Edits to a nanobody directed at a RelE/ParE family toxin

The target was a RelE/ParE family toxin from a type II toxin-antitoxin system, or possibly one domain of that protein, and the binder was a nanobody of 118 residues.

Target sequence: MKVDKHYNIKWTETALKSLKRIDKESAIRIINSVEDLSIDPFRYVKKLRGYPLYSLRVGDYRVILAIDVGSRSIIVLYVEYRRRAYRKLR

Starting nanobody: QVQLVESGGGLVQAGGSLRLSCAASRSSGIIFAMGWYRQAPGKQRELVADINEDGNTNYADSVKGRFTIARDNAKNTAYLQMNSLKPEDTAVYYCNALVYGGPFRLLWGQGTQVTVSS

Modelled complex:
């Protein structure tokens, strides 16, 4: 089923480091969600205002990405825990 | 190419102990997490315990306080210390590992039998 039109996914060292801190089940969910982008990267991502970057939400995490249409590359820059209301009490 | 080698299974009396080992036989990739699952006859495979590179652990409720997972990052090896074993712990135990070598791979061992007799 997969064809030559798929985007190549590359994980930066920073992104790999951020995954190492995440529990195994969540890390697998994040990886699978990122890999699903290879077929149609723009289906599930949001463009970040003011930056040439995108985000993908996976549960309580978001994945920050660069997408280069010309080279058909997705570069995973880092993964972060999404902020919650209680973290903004100050 | 990473391969997982499991060891330490066997037959043990209820109340006894076993220690399972799972070693990555080659270390050409980054091993993010390792874990143990088990499957008894007629049941679905279930999580027993897992551990990430930072030592963060997760356990099934049925094994908490009896089983301990540990990891030796230098040897790319995970250990499952199983104490106070019960006949209900009888199963094939599978190791897995989340590995990055360019693409990510979730690798599985072939399994080791643990049998707990009353």
């Amino acid at each position: 089923m997969k064809v030559d039109k798929h985007y190549n996914i590359k994980w930066t060292e920073t992104a790999l480091k951020s995954l190492k801190r995440i529990d195994k089940e969540s890390a697998i969910r994040i990886i699978n969600s990122v890999e699903d982008l290879s077929i149609d990267p723009f289906r599930y991502v949001k463009k970040l205002r003011g930056y040439p970057l995108y985000s993908l939400r996976v549960g309580d995490y978001r994945v920050i990405l660069a997408i280069d249409v010309g080279s058909r590359s997705i570069i995973v820059l880092y993964v972060e825990y999404r902020r919650r209301a209680y973290r903004k009490l100050r | 190419q990473v391969q997982l080698v499991e060891s330490g299974g066997g037959l043990v009396q209820a109340g006894g102990s076993l220690r399972l080992s799972c070693a990555a036989s080659r270390s050409s990739g980054i091993i993010f997490a390792m874990g143990w699952y088990r499957q008894a006859p007629g049941k679905q495979r279930e999580l027993v315990a897992d551990i990430n590179e930072d030592g963060n652990t997760n356990y099934a409720d049925s094994v908490k306080g009896r089983f301990t997972i540990a990891r030796d990052n230098a040897k790319n090896t995970a250990y499952l210390q199983m104490n106070s074993l019960k006949p209900e712990d009888t199963a094939v135990y599978y190791c897995n590992a989340l590995v990055y070598g360019g693409p990510f791979r979730l690798l599985w061992g072939q399994g080791t039998q643990v049998t707990v007799s009353s």

The site on the toxin was mostly helical. Its helical residues were Leu16, Leu19, Lys20, Arg21, Lys24, Glu25, Ala27, Ile28, Ile31 and Glu35, joined by Ile22 and Asp23 in a loop and by Trp11 and Tyr61 on strands. Residues are numbered sequentially along each chain, not by an antibody convention.

Every effect reported here rests on a model's assessment of a predicted interface, so structures and outcomes alike were computed, not measured. Each mutant was made from the best design so far and compared with it. At the outset this was the starting nanobody, which the model could not place on the toxin with confidence.

The D50N edit in CDR2 decreased predicted affinity. It replaced a carboxylate with a neutral amide of nearly the same size. Neither the starting nanobody nor the mutant had a reliable placement, so no contacts could account for the difference. Removing the charge was evidently not enough, and the starting design was kept.

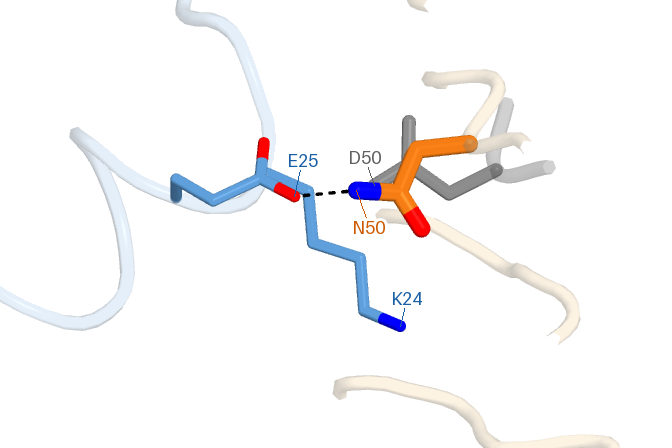
The D50N edit near toxin Lys24 and Glu25, with the old side chain in gray, the new one in orange and the target's residues in blue. The close-ups each come from a single predicted structure, whose polar contacts are dashed; some don't hold up in repeat predictions, and the text doesn't count them.

With D50S, at the same position, predicted affinity increased. The nanobody now adopted a defined pose, in which Ser50 lay against toxin Lys24 and hydrogen-bonded to toxin Glu25. An aspartate here may have been repelled by Glu25, but the neutral asparagine had not helped either. The likelier inference was that the position needed a short polar side chain, able to reach Glu25 without crowding Lys24. This mutant became the best design so far.

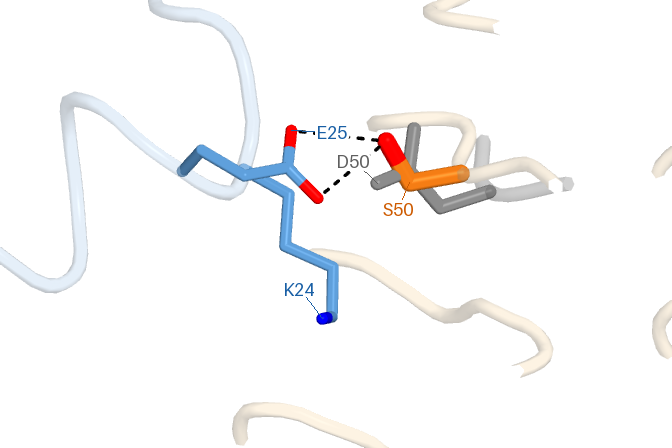
The D50S edit with toxin Lys24 and Glu25.

A mutant combining G35D in CDR1 with L106F in CDR3 was far less likely to bind, by the model. Before the edits, nanobody Gly35 had only grazed toxin Lys24 and Leu106 had rested against toxin Ile28. Afterward the pose was too uncertain to read. Aspartate added bulk and charge where there had been no side chain, and phenylalanine put a rigid ring into an aliphatic contact. Either could have disturbed the fit, and both were dropped.

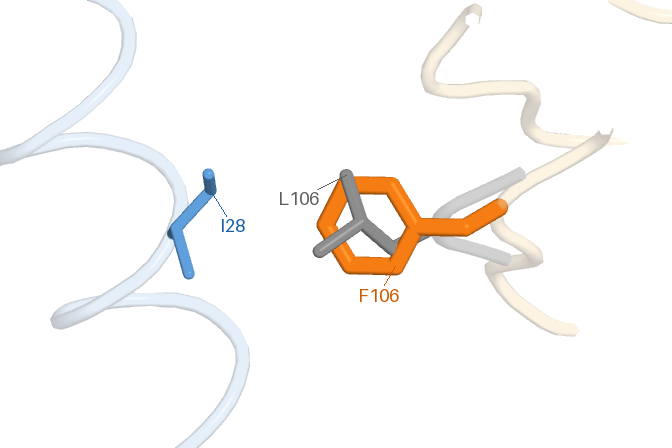
The L106F edit with toxin Ile28.

The CDR2 mutant N56R underperformed in silico by a wide margin. Nanobody Asn56 had made no consistent contact with the toxin, and with arginine in its place the model no longer settled on a complex. The loss therefore could not be traced to a broken interaction at this position. A long, positively charged side chain may have been hard to accommodate in the loop as it then stood, and the edit was not retained.

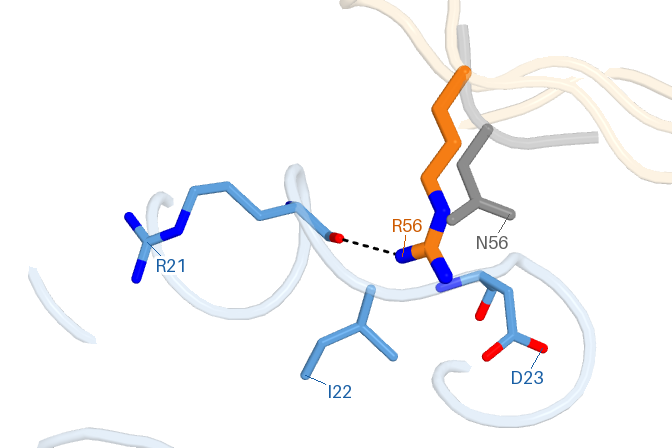
The N56R edit with toxin Arg21, Ile22 and Asp23.

E53Y, also in CDR2, increased predicted affinity. Nanobody Glu53 had both leaned on toxin Lys20 and formed a salt bridge with it, whereas Tyr53 kept only the packing. Elsewhere, nanobody Leu47 lost its contact with toxin Glu25, and nanobody Asn58 lost its hydrogen bond to toxin Asp23. The lost interactions did not explain a gain, but a lysine offers a long hydrocarbon stem as well as a charge, and an aromatic ring may have covered that stem better. The design carrying Ser50 and Tyr53 became the best so far.

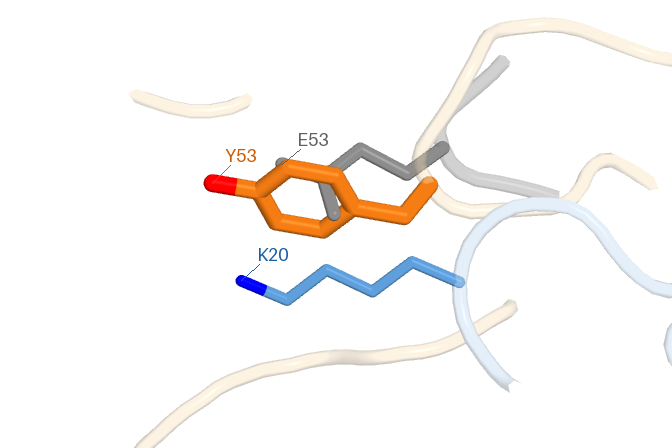
The E53Y edit with toxin Lys20.

When Y53N and N58P were introduced together in CDR2, predicted affinity fell sharply. Nanobody Tyr53 had lain against toxin Lys20 and Asn58 had hydrogen-bonded to toxin Glu25, but the mutant could not be placed reliably. Asparagine offered much less surface than the tyrosine ring, while proline could not donate a hydrogen bond and would have constrained the backbone. The two effects could not be separated, and neither edit was kept.

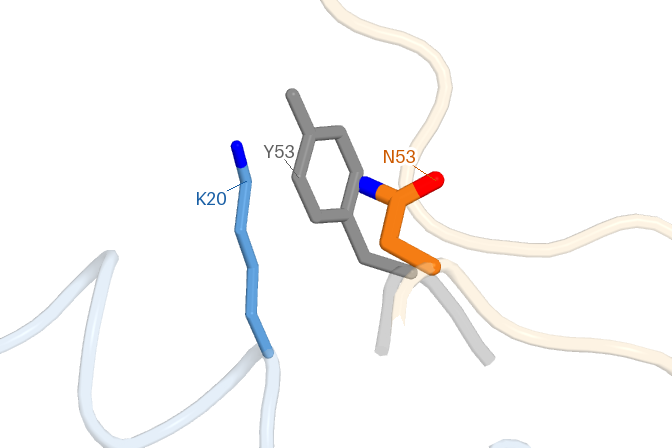
The Y53N edit with toxin Lys20.

The F32V edit in CDR1 made the nanobody much less likely to bind, by the model. Phe32 had sat against toxin Leu16, Leu19 and Lys20, spanning a largely nonpolar stretch of the helix. With valine, no dependable pose remained. Valine is also hydrophobic but is short and branched near the backbone, which suggested that the patch required the reach and breadth of the ring. Phe32 was retained.

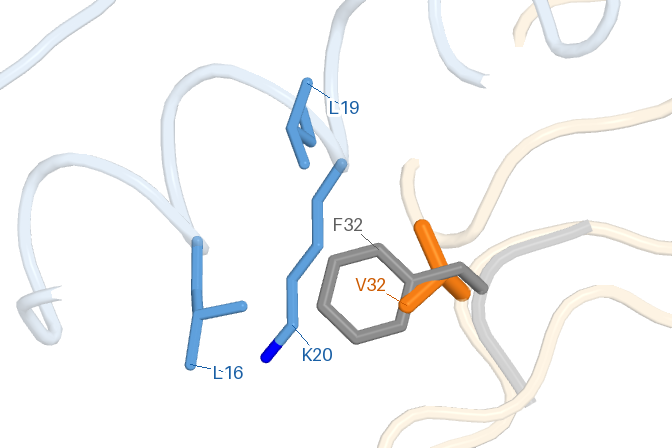
The F32V edit with toxin Leu16, Leu19 and Lys20.

For N52K in CDR2, the decrease in predicted affinity was large. Nanobody Asn52 had hydrogen-bonded to the backbone of toxin Lys20, Arg21 and Ile22, where the helix gives way to a loop, and the mutant had no well-defined placement. A compact amide suits exposed backbone groups because it can both donate and accept hydrogen bonds at short range. Lysine was probably too long for that geometry and would have brought a positive charge to an already basic segment. The edit was discarded.

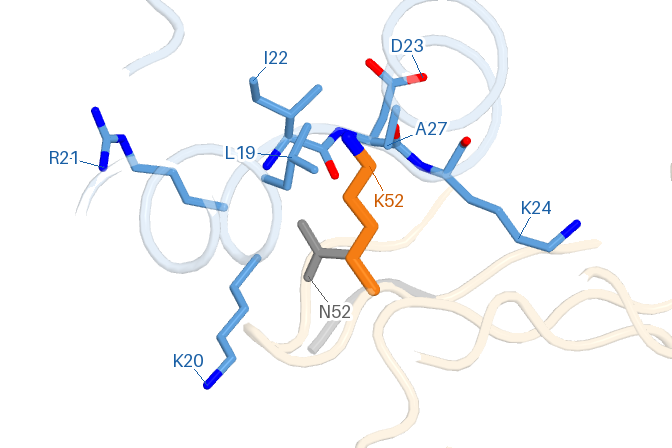
The N52K mutant laid onto the earlier design's pose, with toxin residues Leu19 through Lys24 and Ala27.

The N96Y mutant, edited at the base of CDR3, greatly underperformed in silico. Nanobody Asn96 had formed a hydrogen bond with toxin Lys24, and the model lost confidence in the complex once tyrosine replaced it. The amide oxygen of asparagine is a natural acceptor for a lysine amino group. The much larger tyrosine probably both removed that acceptor and crowded the space around Lys24, so Asn96 stayed.

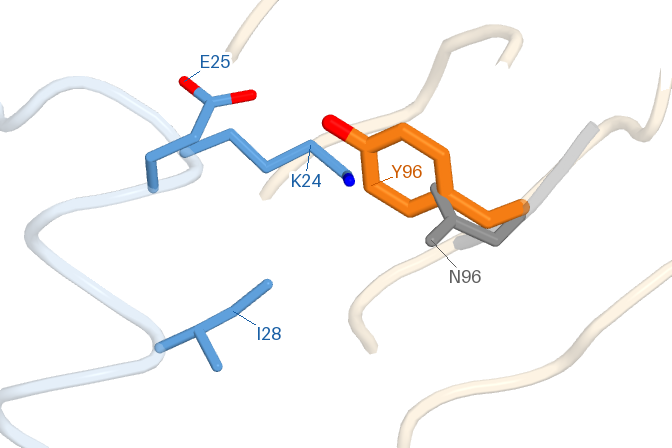
The N96Y mutant laid onto the earlier design's pose, with toxin Lys24, Glu25 and Ile28.

Y53Q in CDR2 lowered predicted affinity substantially. Gln53 still touched toxin Lys20, as Tyr53 had, and the contacts of nanobody Leu47 with toxin Glu25 and of nanobody Asn58 with toxin Asp23 returned. The contacts alone thus did not explain the result. One reading that fitted glutamate, tyrosine and glutamine was that Lys20 was served best by a ring and less well by an opposite charge, and that glutamine offered neither. Tyr53 was kept.

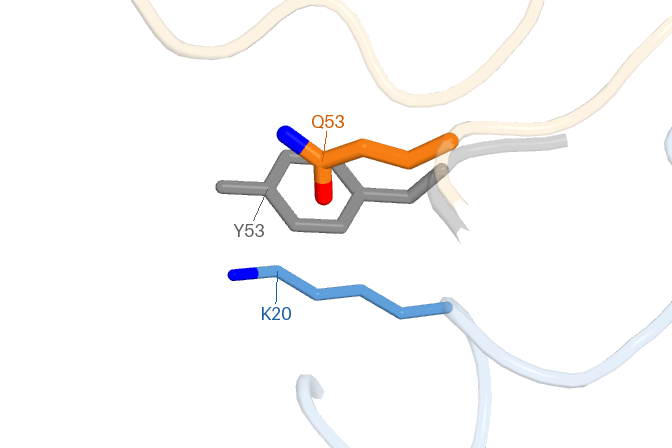
The Y53Q edit with toxin Lys20.

With F32P in CDR1, the nanobody was far less likely to bind, by the model. The ring that had covered toxin Leu16, Leu19 and Lys20 was gone, and the placement became uncertain. Like valine, proline was probably too small to span this patch, and it may also have altered the shape of the loop. The best design so far was unchanged.

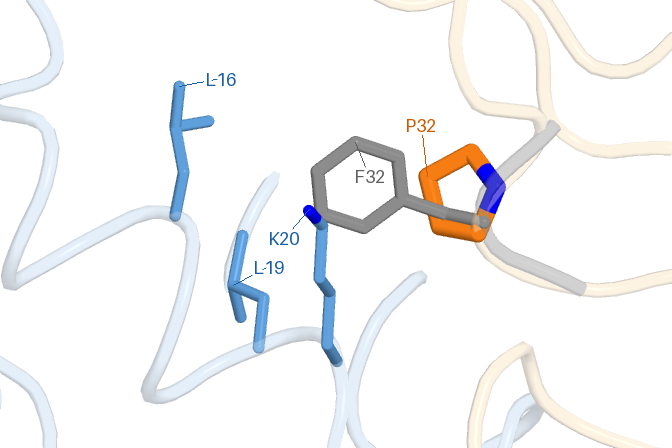
The F32P mutant laid onto the earlier design's pose, with toxin Leu16, Leu19 and Lys20.

The Y100F edit in CDR3 left predicted affinity essentially unchanged. Both tyrosine and phenylalanine nestled against toxin Trp11 and Leu16. Since the two differ only by a hydroxyl group, the ring appeared to supply this contact, with little contribution from the hydroxyl. The edit offered no clear advantage and was not carried forward.

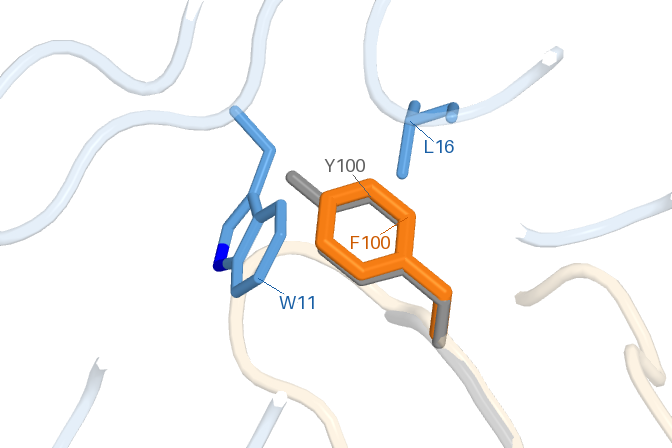
The Y100F edit with toxin Trp11 and Leu16.

The CDR1 mutant F32L underperformed in silico. Leu32 kept the contact with toxin Lys20 but no longer reached Leu16 or Leu19, and nanobody Tyr100 lost its contact with toxin Trp11. A new main-chain hydrogen bond between nanobody Asp54 and toxin Lys20 did not make up the difference. The penalty was milder than with valine or proline, consistent with a longer side chain filling part of the space left by the ring. Phe32 again remained in place.

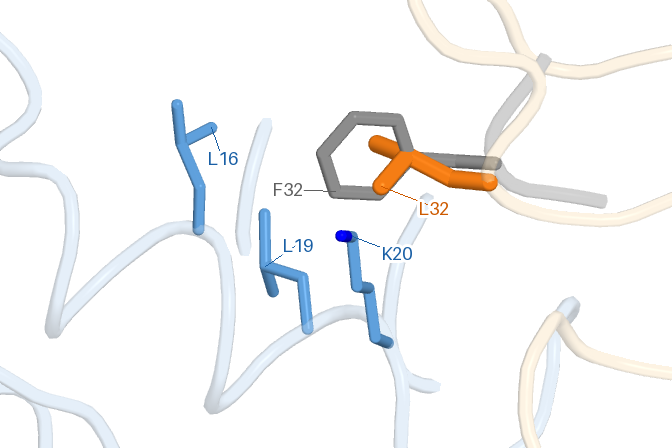
The F32L edit with toxin Leu16, Leu19 and Lys20.

Predicted affinity decreased with I30Y in CDR1. Nanobody Ile30 had only brushed toxin Lys20, whereas Tyr30 lay against Leu16 and Lys20 and hydrogen-bonded to toxin Glu13. The added contacts did not account for the decline, although the ring may have competed with nanobody Phe32 for the same stretch of helix. A more extensive contact was not in itself an improvement, and Ile30 was kept.

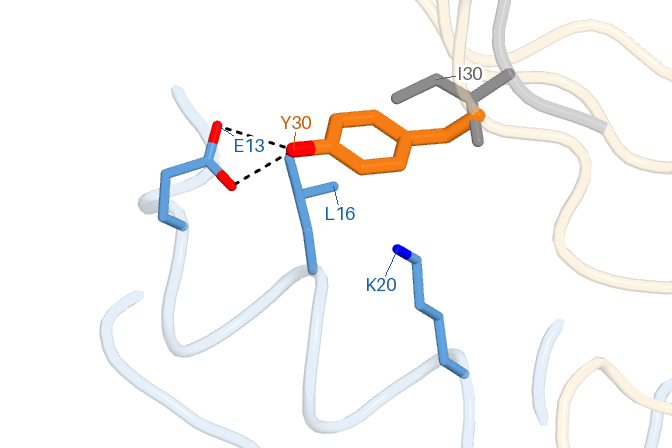
The I30Y edit with toxin Glu13, Leu16 and Lys20.

A mutant pairing D54E with N56R in CDR2 outperformed the best design so far in silico. Nanobody Asp54 had contacted toxin Arg21, and the longer Glu54 reached both Lys20 and Arg21. Nanobody Asn56 had only skimmed Arg21, whereas Arg56 lay against toxin Asp23 and formed a salt bridge with it. The pair thus set an acid beside the toxin's basic residues and a base beside its aspartate.

N56R alone had caused a large predicted loss, but in a design that still carried Glu53 and Asp54. Its effect may therefore have depended on Glu54, Tyr53 or both. Because D54E was never tested alone, neither edit could be credited separately. Both were carried forward in the new best design so far.

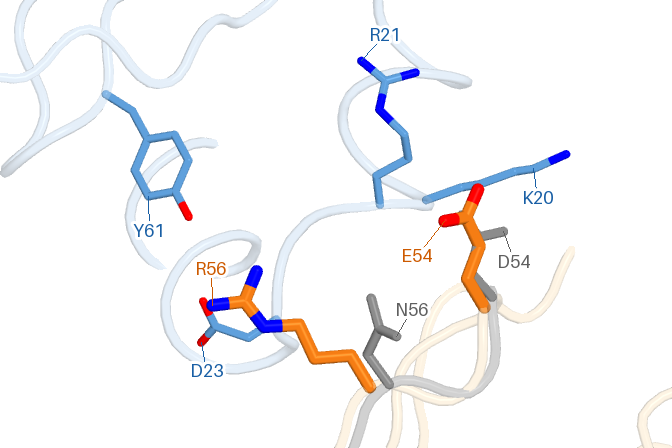
The D54E and N56R edits with toxin Lys20, Arg21, Asp23 and Tyr61.

Combining G29A in CDR1 with G101N in CDR3 left the nanobody about as likely to bind, by the model. Neither position contacted the toxin consistently, before or after the edits. The loops appeared to tolerate these side chains without gaining a partner for them, and both glycines were retained.

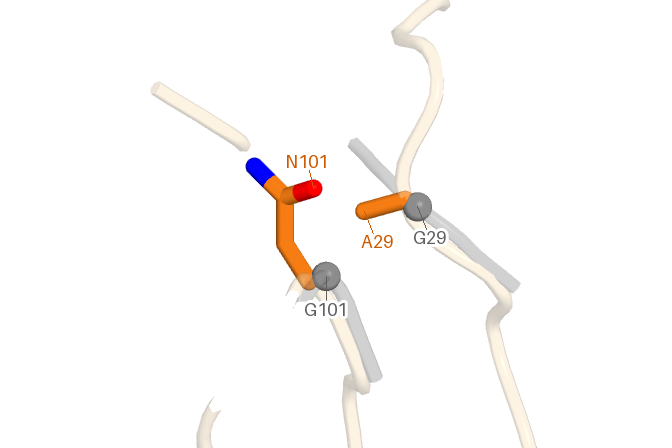
The G29A and G101N edits, with no toxin residue close enough to be drawn.

F32V, made this time in the design carrying Glu54 and Arg56, again decreased predicted affinity sharply. Phe32 had still been resting on toxin Leu16, Leu19 and Lys20, and the valine mutant could not be positioned with any confidence. The added CDR2 interactions evidently could not compensate for the missing ring, and the edit was dropped.

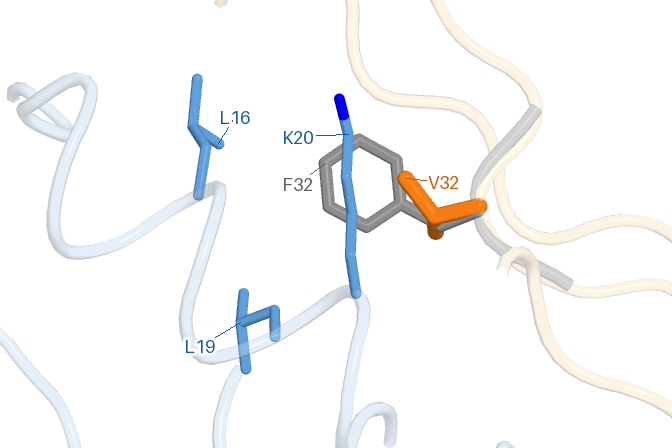
The F32V mutant laid onto the earlier design's pose, with toxin Leu16, Leu19 and Lys20.

The S28D mutant in CDR1 performed on a par with the best design so far in silico. Neither serine nor aspartate at this nanobody position made a persistent contact with the toxin. The new negative charge presumably lay too far from the basic residues of the site to matter, and it was not adopted.

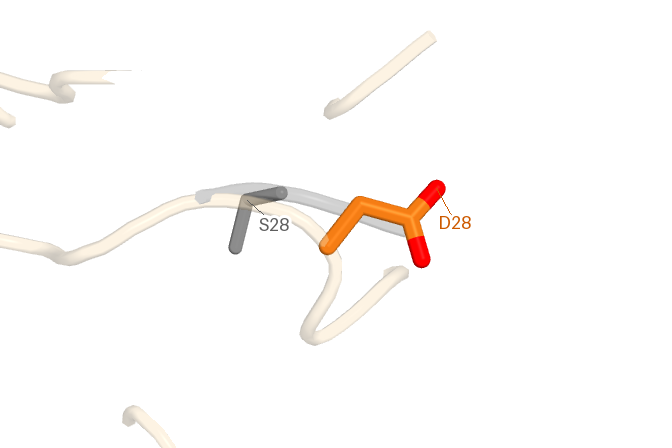
The S28D edit, with no toxin residue close enough to be drawn.

The best design overall carried D50S, E53Y, D54E and N56R, all in CDR2. Its predicted affinity was far higher than that of the starting nanobody, and its interface was modelled with confidence.

Final nanobody: QVQLVESGGGLVQAGGSLRLSCAASRSSGIIFAMGWYRQAPGKQRELVASINYEGRTNYADSVKGRFTIARDNAKNTAYLQMNSLKPEDTAVYYCNALVYGGPFRLLWGQGTQVTVSS

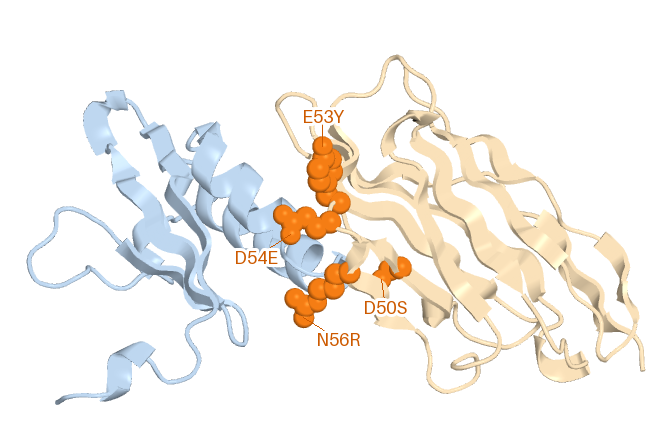
The whole final complex, with the target in pale blue, the binder in pale orange and the side chains that differ from the start as orange spheres.

The predictions favored large nonpolar side chains over the toxin's hydrophobic patch. Nanobody Phe32 covered Leu16, Leu19 and Lys20, and every smaller replacement tested lowered predicted affinity. Position 100 accepted either tyrosine or phenylalanine against Trp11 and Leu16. Nanobody Phe104 contacted Trp11, Leu16, Leu19 and Ile31, Leu98 met Ile28 and Ile31, and Leu106 met Ile28, although none of these was edited on its own.

Around toxin Lys24 and Glu25, the predictions favored compact polar residues, namely nanobody Ser50 and Asn96. Nanobody Ala33 and Tyr37 also engaged Lys24, while Leu47 met Glu25 and Asn58 hydrogen-bonded to Asp23 and Glu25. Along toxin residues 20 to 23, the preferred nanobody arrangement was Asn52 against the backbone, the Tyr53 ring on Lys20, and Glu54 with Arg56 facing Arg21 and Asp23. The predictions argued against shrinking position 32, placing glutamine at 53, enlarging 30, 50, 52 or 96 as tested here, and introducing Arg56 without its accompanying CDR2 edits. The G35D and L106F pair and the Y53N and N58P pair were also disfavored, while the edits at nanobody positions 28, 29 and 101, away from the toxin, brought no predicted benefit.